Tuning a minibinder against an acyl carrier protein

The starting design is a 93-residue helical minibinder that lays its first two helices against an acyl carrier protein from Bacillaceae. Nothing here was measured: every structure and every effect on binding is a model's prediction.

Target: MKEGLMQKIANYLEDWCGDSAERIMTEVNAFGDTEVDSIFFLEIIGPLEDELGVTVKVKDIHSNVKSSFKEFCELMDKLLKEKGDDLN

Starting design: SRRELQKTIMNLAAAVIKAAEKMGKSEEAIDQILRNYFGTPADYRGELEQVPDGEKKKAIVEALKRAAAKETDPEKKADIELAIKILEPYIAQ

In the middle of the interface, binder I9, M10, I17, L34 and F38 cover a patch that includes target I39, L42, V58 and H62. Charges line the rim: binder R2, R3 and R35 pair with target D37, E35 and E49, and binder E21 and E27 with target K59 and K57. Each mutant carries swaps in the binder and is compared with the parent, the best design up to that point.

Can R2Y with E21D be regarded as beneficial for binding? Prediction: No, it is detrimental. In the parent, these first-helix residues form salt bridges with target D37 and K59. Tyrosine has no charge and aspartate has less reach, so both bridges may suffer, but the mutant cannot be placed reliably enough to tell.

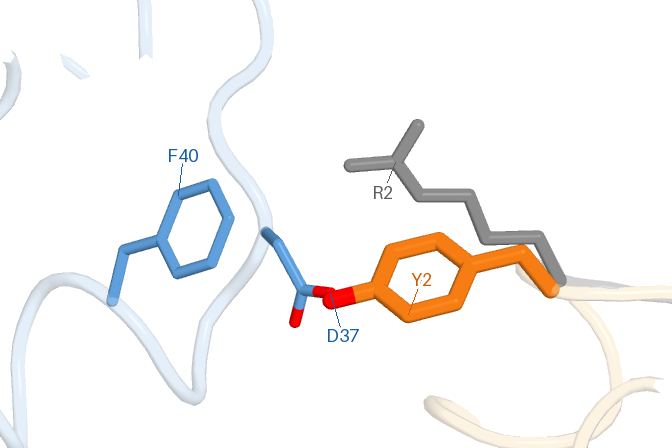
R2Y overlaid on the parent's pose near target D37 and F40, with the old side chain gray, the new one orange and target residues blue. Each close-up shows one of several predicted models, with close polar atoms joined by dashes; the text goes by what most predictions agree on, which may be fewer bonds.

Relative to the parent, would R3K with A14G raise or lower binding? Prediction: Raise it, most likely. Lysine keeps the salt bridge to target E35, and glycine, like alanine, only grazes target H62. Binder E27 switches from target K57 to K59, and binder R2 loses its bridge. These contacts do not clearly explain the gain, but both swaps carry forward.

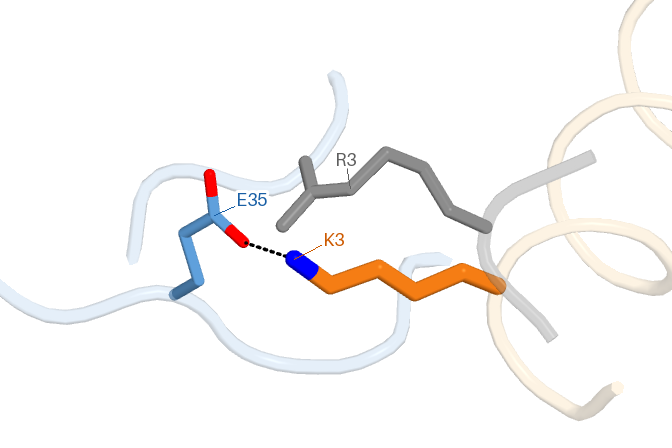
R3K beside target E35.

Is binding enhanced by K3R with I80L? Prediction: No, it is essentially unaltered. The restored arginine only brushes target E35, while binder G14 gains a backbone hydrogen bond to target H62. Position 80, on the fourth helix, stays out of the interface. The parent stands.

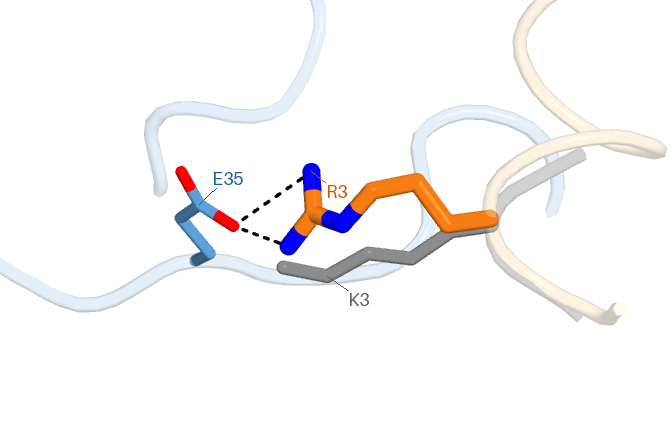
K3R beside target E35.

Is the I17K and R35L mutant worse at binding than the parent? Prediction: Yes, far worse. Binder I17 rested against target K59 and H62, where lysine would bring like charges together. Binder R35 held target E49 and the V56 backbone through polar bonds that leucine's side chain cannot make. Either swap could be responsible, and the mutant's placement is uncertain.

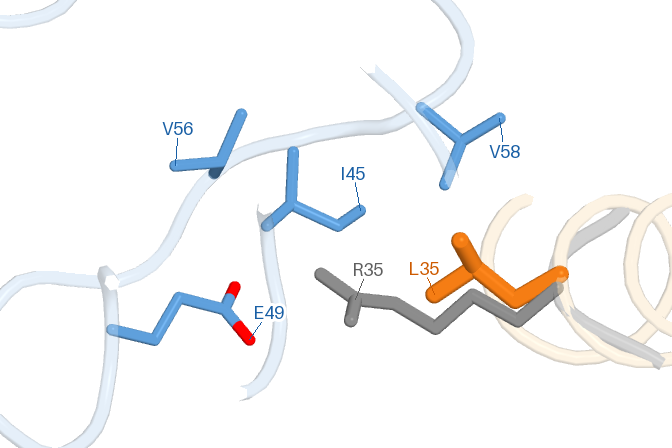
R35L overlaid on the parent's pose near target I45, E49, V56 and V58.

Can Q6D be regarded as beneficial for binding? Prediction: Yes, it is beneficial. On the first helix, glutamine already hydrogen bonded to target S38. Aspartate keeps that bond and adds others to the backbone of target S38 and I39. A small carboxylate suits the exposed amides at the start of a helix, which may outweigh repulsion from nearby target D37. This mutant becomes the parent.

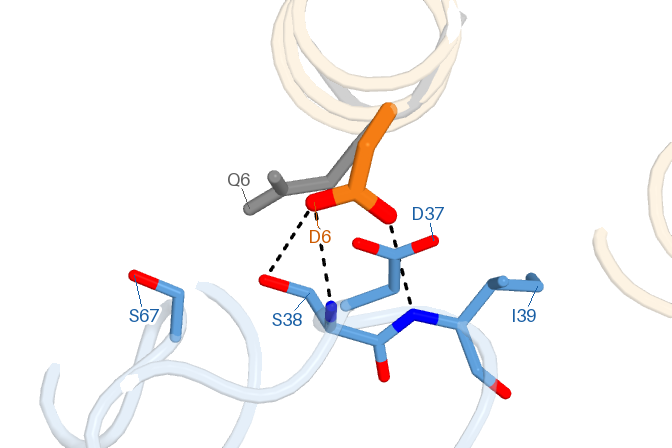
Q6D among target D37, S38, I39 and S67.

Would R2K with A42E be expected to raise or lower binding? Prediction: Lower it, most likely by a lot. Lysine drops the arginine's salt bridge to target D37, and glutamate puts a negative charge against target E43, where alanine sat. Binder D6 also loses its hydrogen bonds to target S38, so several causes are plausible.

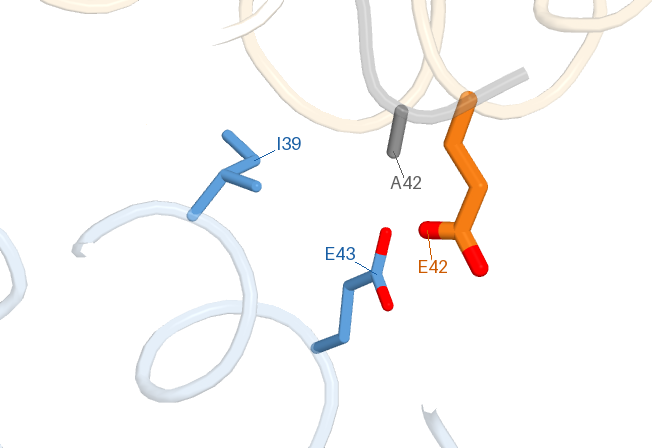
A42E near target I39 and E43.

Is binding enhanced by V16I, P41M and P89A together? Prediction: Yes, enhanced. None of the old residues touched the target steadily, and of the new ones only M41 skims target I39. Removing prolines may steady the second and fourth helices, though no swap can be credited alone. All three are kept.

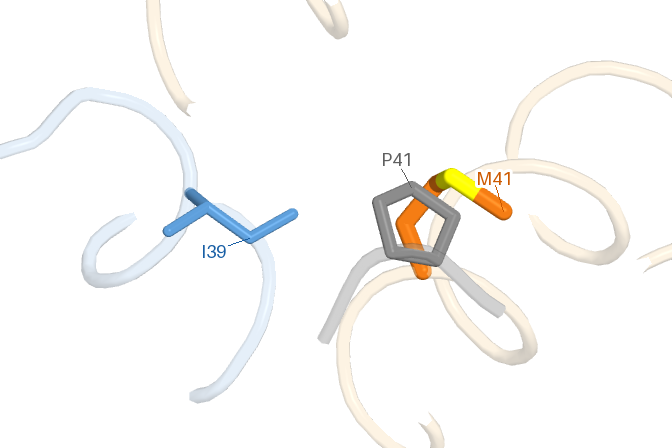
P41M near target I39.

Is the D6E, A42K and R45Q mutant worse at binding than the parent? Prediction: Yes, worse. The longer glutamate still bonds to target S38 but misses the I39 backbone. Lysine leans on target E43 as alanine did, while glutamine gives up the arginine's bridge to E43 and its contact with target F40. Either loss could matter.

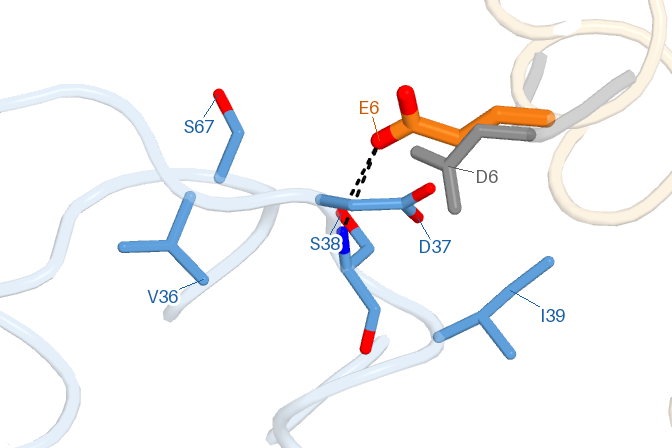
D6E near target D37, S38 and I39.

Can G39A be regarded as beneficial for binding? Prediction: No, it is inconsequential. Neither residue makes lasting contact with the target from this second-helix position, and the parent keeps its glycine.

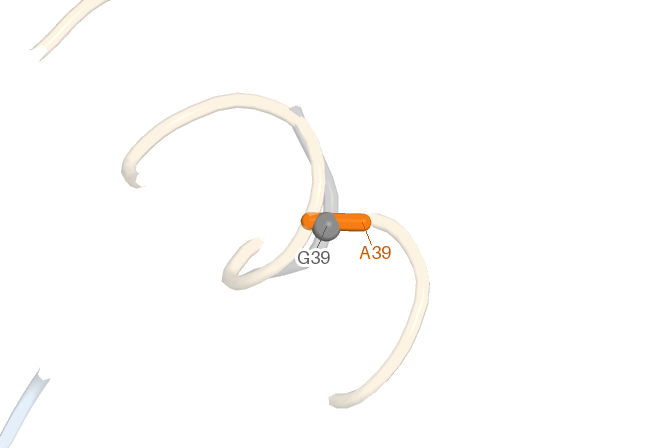
G39A, with no target residue close enough to draw.

Relative to the parent, would D6A raise or lower binding? Prediction: Lower it sharply, most likely. Alanine loses the hydrogen bonds to target S38 and I39, and the neighboring salt bridges from binder R2 and K3 go too. As a lone swap, this is good evidence that the aspartate anchors its end of the interface.

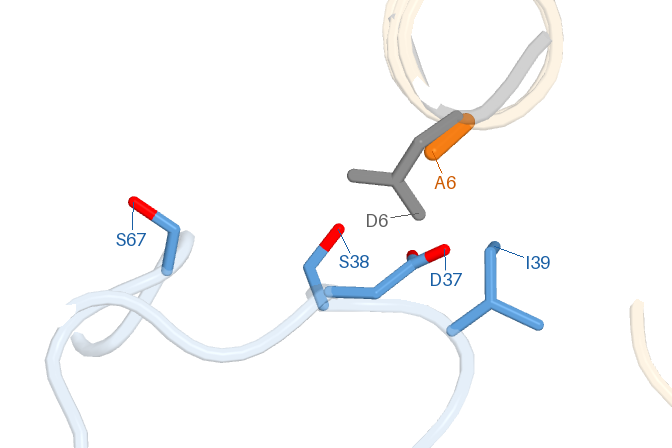
D6A near target D37, S38, I39 and S67.

Is binding enhanced by D6R, R45F and T72S together? Prediction: No, it is greatly diminished. Arginine turns the like-charge contact with target D37 into a salt bridge, but forfeits the backbone bonds. Phenylalanine lets go of target F40 and E43, and binder loop position 72 remains uninvolved. The new charge pair apparently cannot cover the losses.

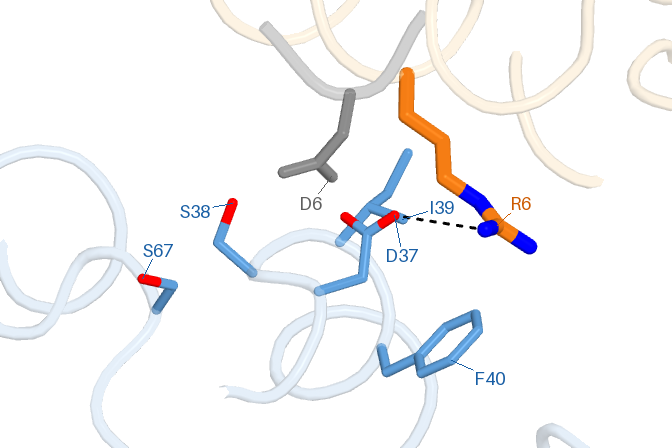
D6R near target D37, S38, I39 and F40.

Is the L34V mutant worse at binding than the parent? Prediction: Yes, far worse. Both side chains touch target V58 from the second helix, so the contacts do not explain the drop. The shorter valine may fill the space less well, and its branching near the backbone is less suited to a helix.

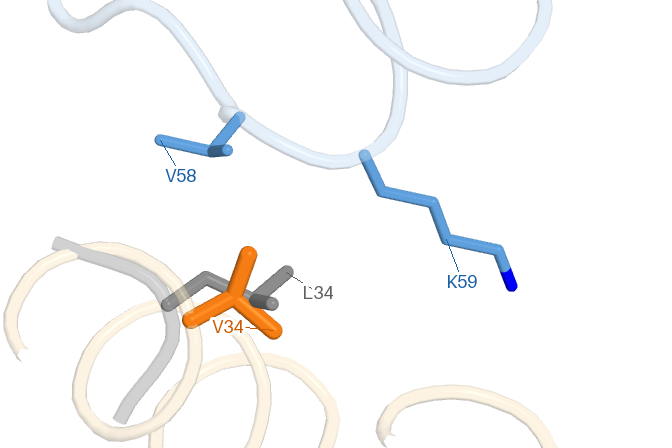
L34V beside target V58 and K59.

Can D6Q with M10W be regarded as beneficial for binding? Prediction: No, it is strongly detrimental. Tryptophan keeps methionine's contacts and also reaches target I61 and K66, while glutamine trades the bonds to target S38 and I39 for one to D37. Undoing Q6D probably hurts, and the large ring may also crowd the interface.

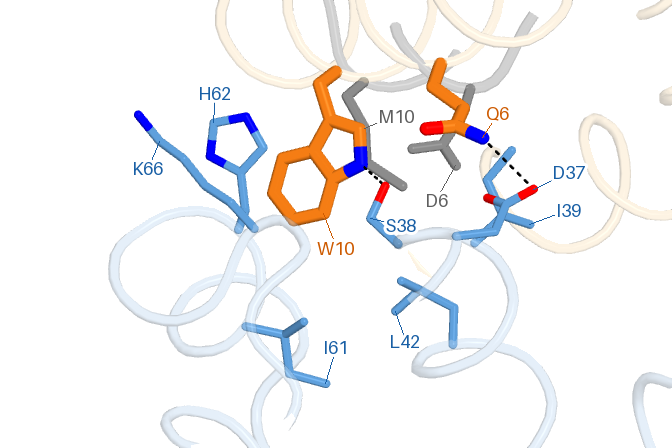
M10W and D6Q with target D37, S38, I39, L42, I61, H62 and K66.

Would M10W, N11D and A20L together raise or lower binding? Prediction: Lower it, most likely by a wide margin. Positions 11 and 20 stay clear of the target. Tryptophan adds contact with target I39 and I61, but binder D6 loses its bond to the target's S38 backbone. Two poor results suggest that tryptophan is too bulky here, although neither isolates it.

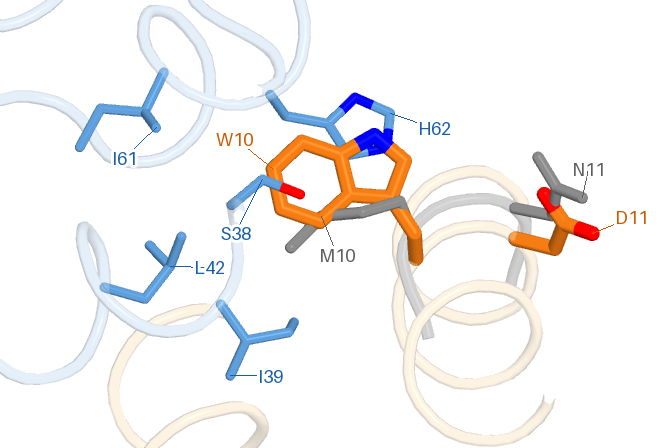
M10W and N11D with target S38, I39, L42, I61 and H62.

Is binding enhanced by F38W? Prediction: No, diminished. On the second helix, phenylalanine nestles among target I39, L42 and V58. Tryptophan keeps those neighbors and adds target H62, so fit seems to matter more here than reach.

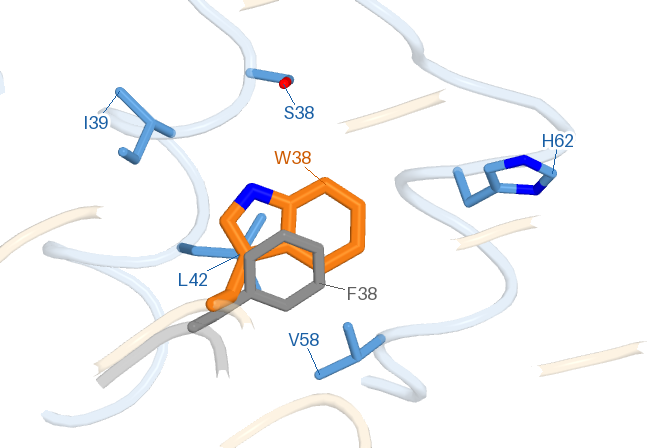
F38W among target S38, I39, L42, V58 and H62.

Is the K3T and E27G mutant worse at binding than the parent? Prediction: Yes, far worse. The swaps remove salt bridges to target E35 and K59, and binder D6 loses hold of target S38. Glycine may also loosen the second helix.

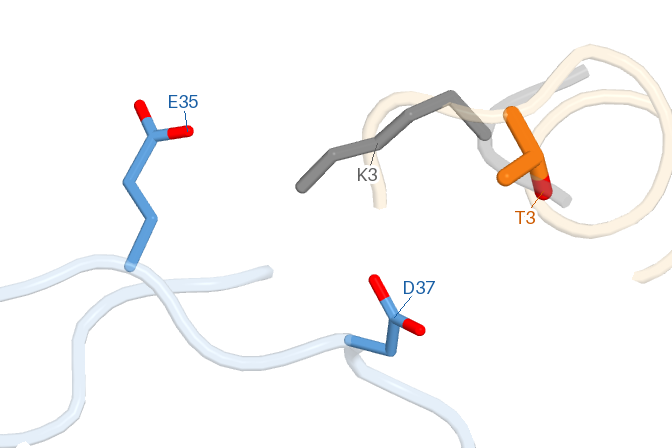
K3T near target E35 and D37.

Can F38M with R45E be regarded as beneficial for binding? Prediction: No, it is detrimental. Methionine still meets target I39 and L42 but no longer V58, and glutamate replaces the bridge to target E43 with a pair of like charges. Both could contribute.

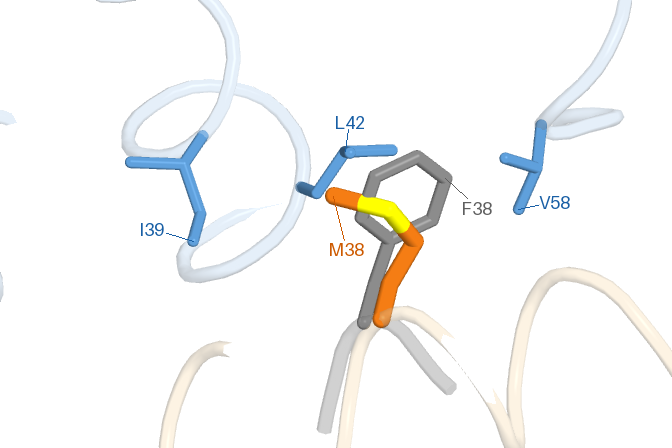
F38M near target I39, L42 and V58.

Relative to the parent, would A13I with G46P raise or lower binding? Prediction: Raise it, most likely. On the first helix, alanine scarcely reached target H62, whereas isoleucine settles against both V58 and H62. Position 46 makes no lasting contact either way. Added hydrophobic packing may outweigh the salt bridges lost from binder R2 and K3, though the proline could also play a part. Both swaps are kept.

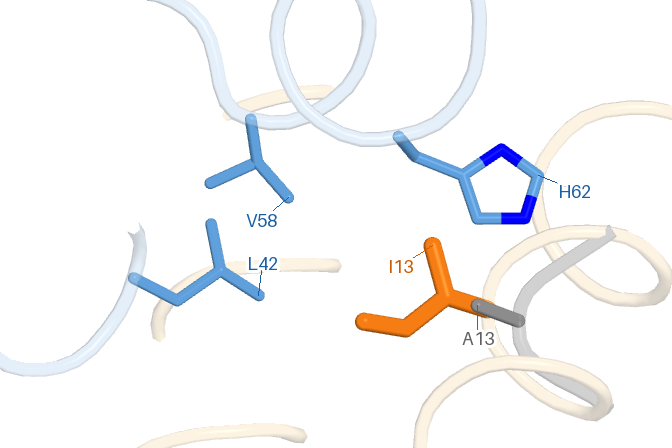
A13I beside target L42, V58 and H62.

That mutant is the best design overall, predicted to bind far better than the start, with a confidently modelled interface. It carries R3K, Q6D, A13I, A14G, V16I, P41M, G46P and P89A.

Final design: SRKELDKTIMNLIGAIIKAAEKMGKSEEAIDQILRNYFGTMADYRPELEQVPDGEKKKAIVEALKRAAAKETDPEKKADIELAIKILEAYIAQ

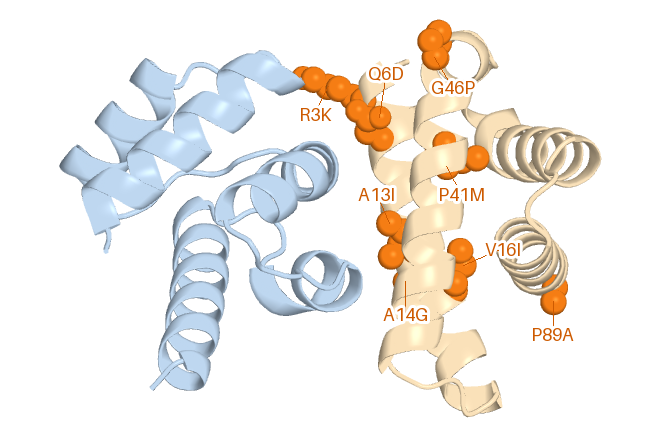
The final complex, with the target pale blue, the binder pale orange and side chains that differ from the start as orange spheres.

The predictions favor a closely fitted hydrophobic center over target I39, L42, V58 and H62, supplied by binder I9, M10, I13, I17, L34 and F38. Leucine beats valine at 34, and phenylalanine beats tryptophan at 38. Methionine at 10 and isoleucine at 13 also look preferable, though that evidence comes from combined swaps.

At binder position 6 they favor aspartate, despite nearby target D37. Its bonds to the target's S38 and I39 backbone are the likeliest reason, although they are not evident in the final model. Around the rim, they favor acids at binder 21 and 27 facing target K59 and K57, and arginines at binder 35 and 45 facing target E49 and E43. They argue against acids beside target E43, extra bulk at binder 10 and 38, and giving up the aspartate at 6.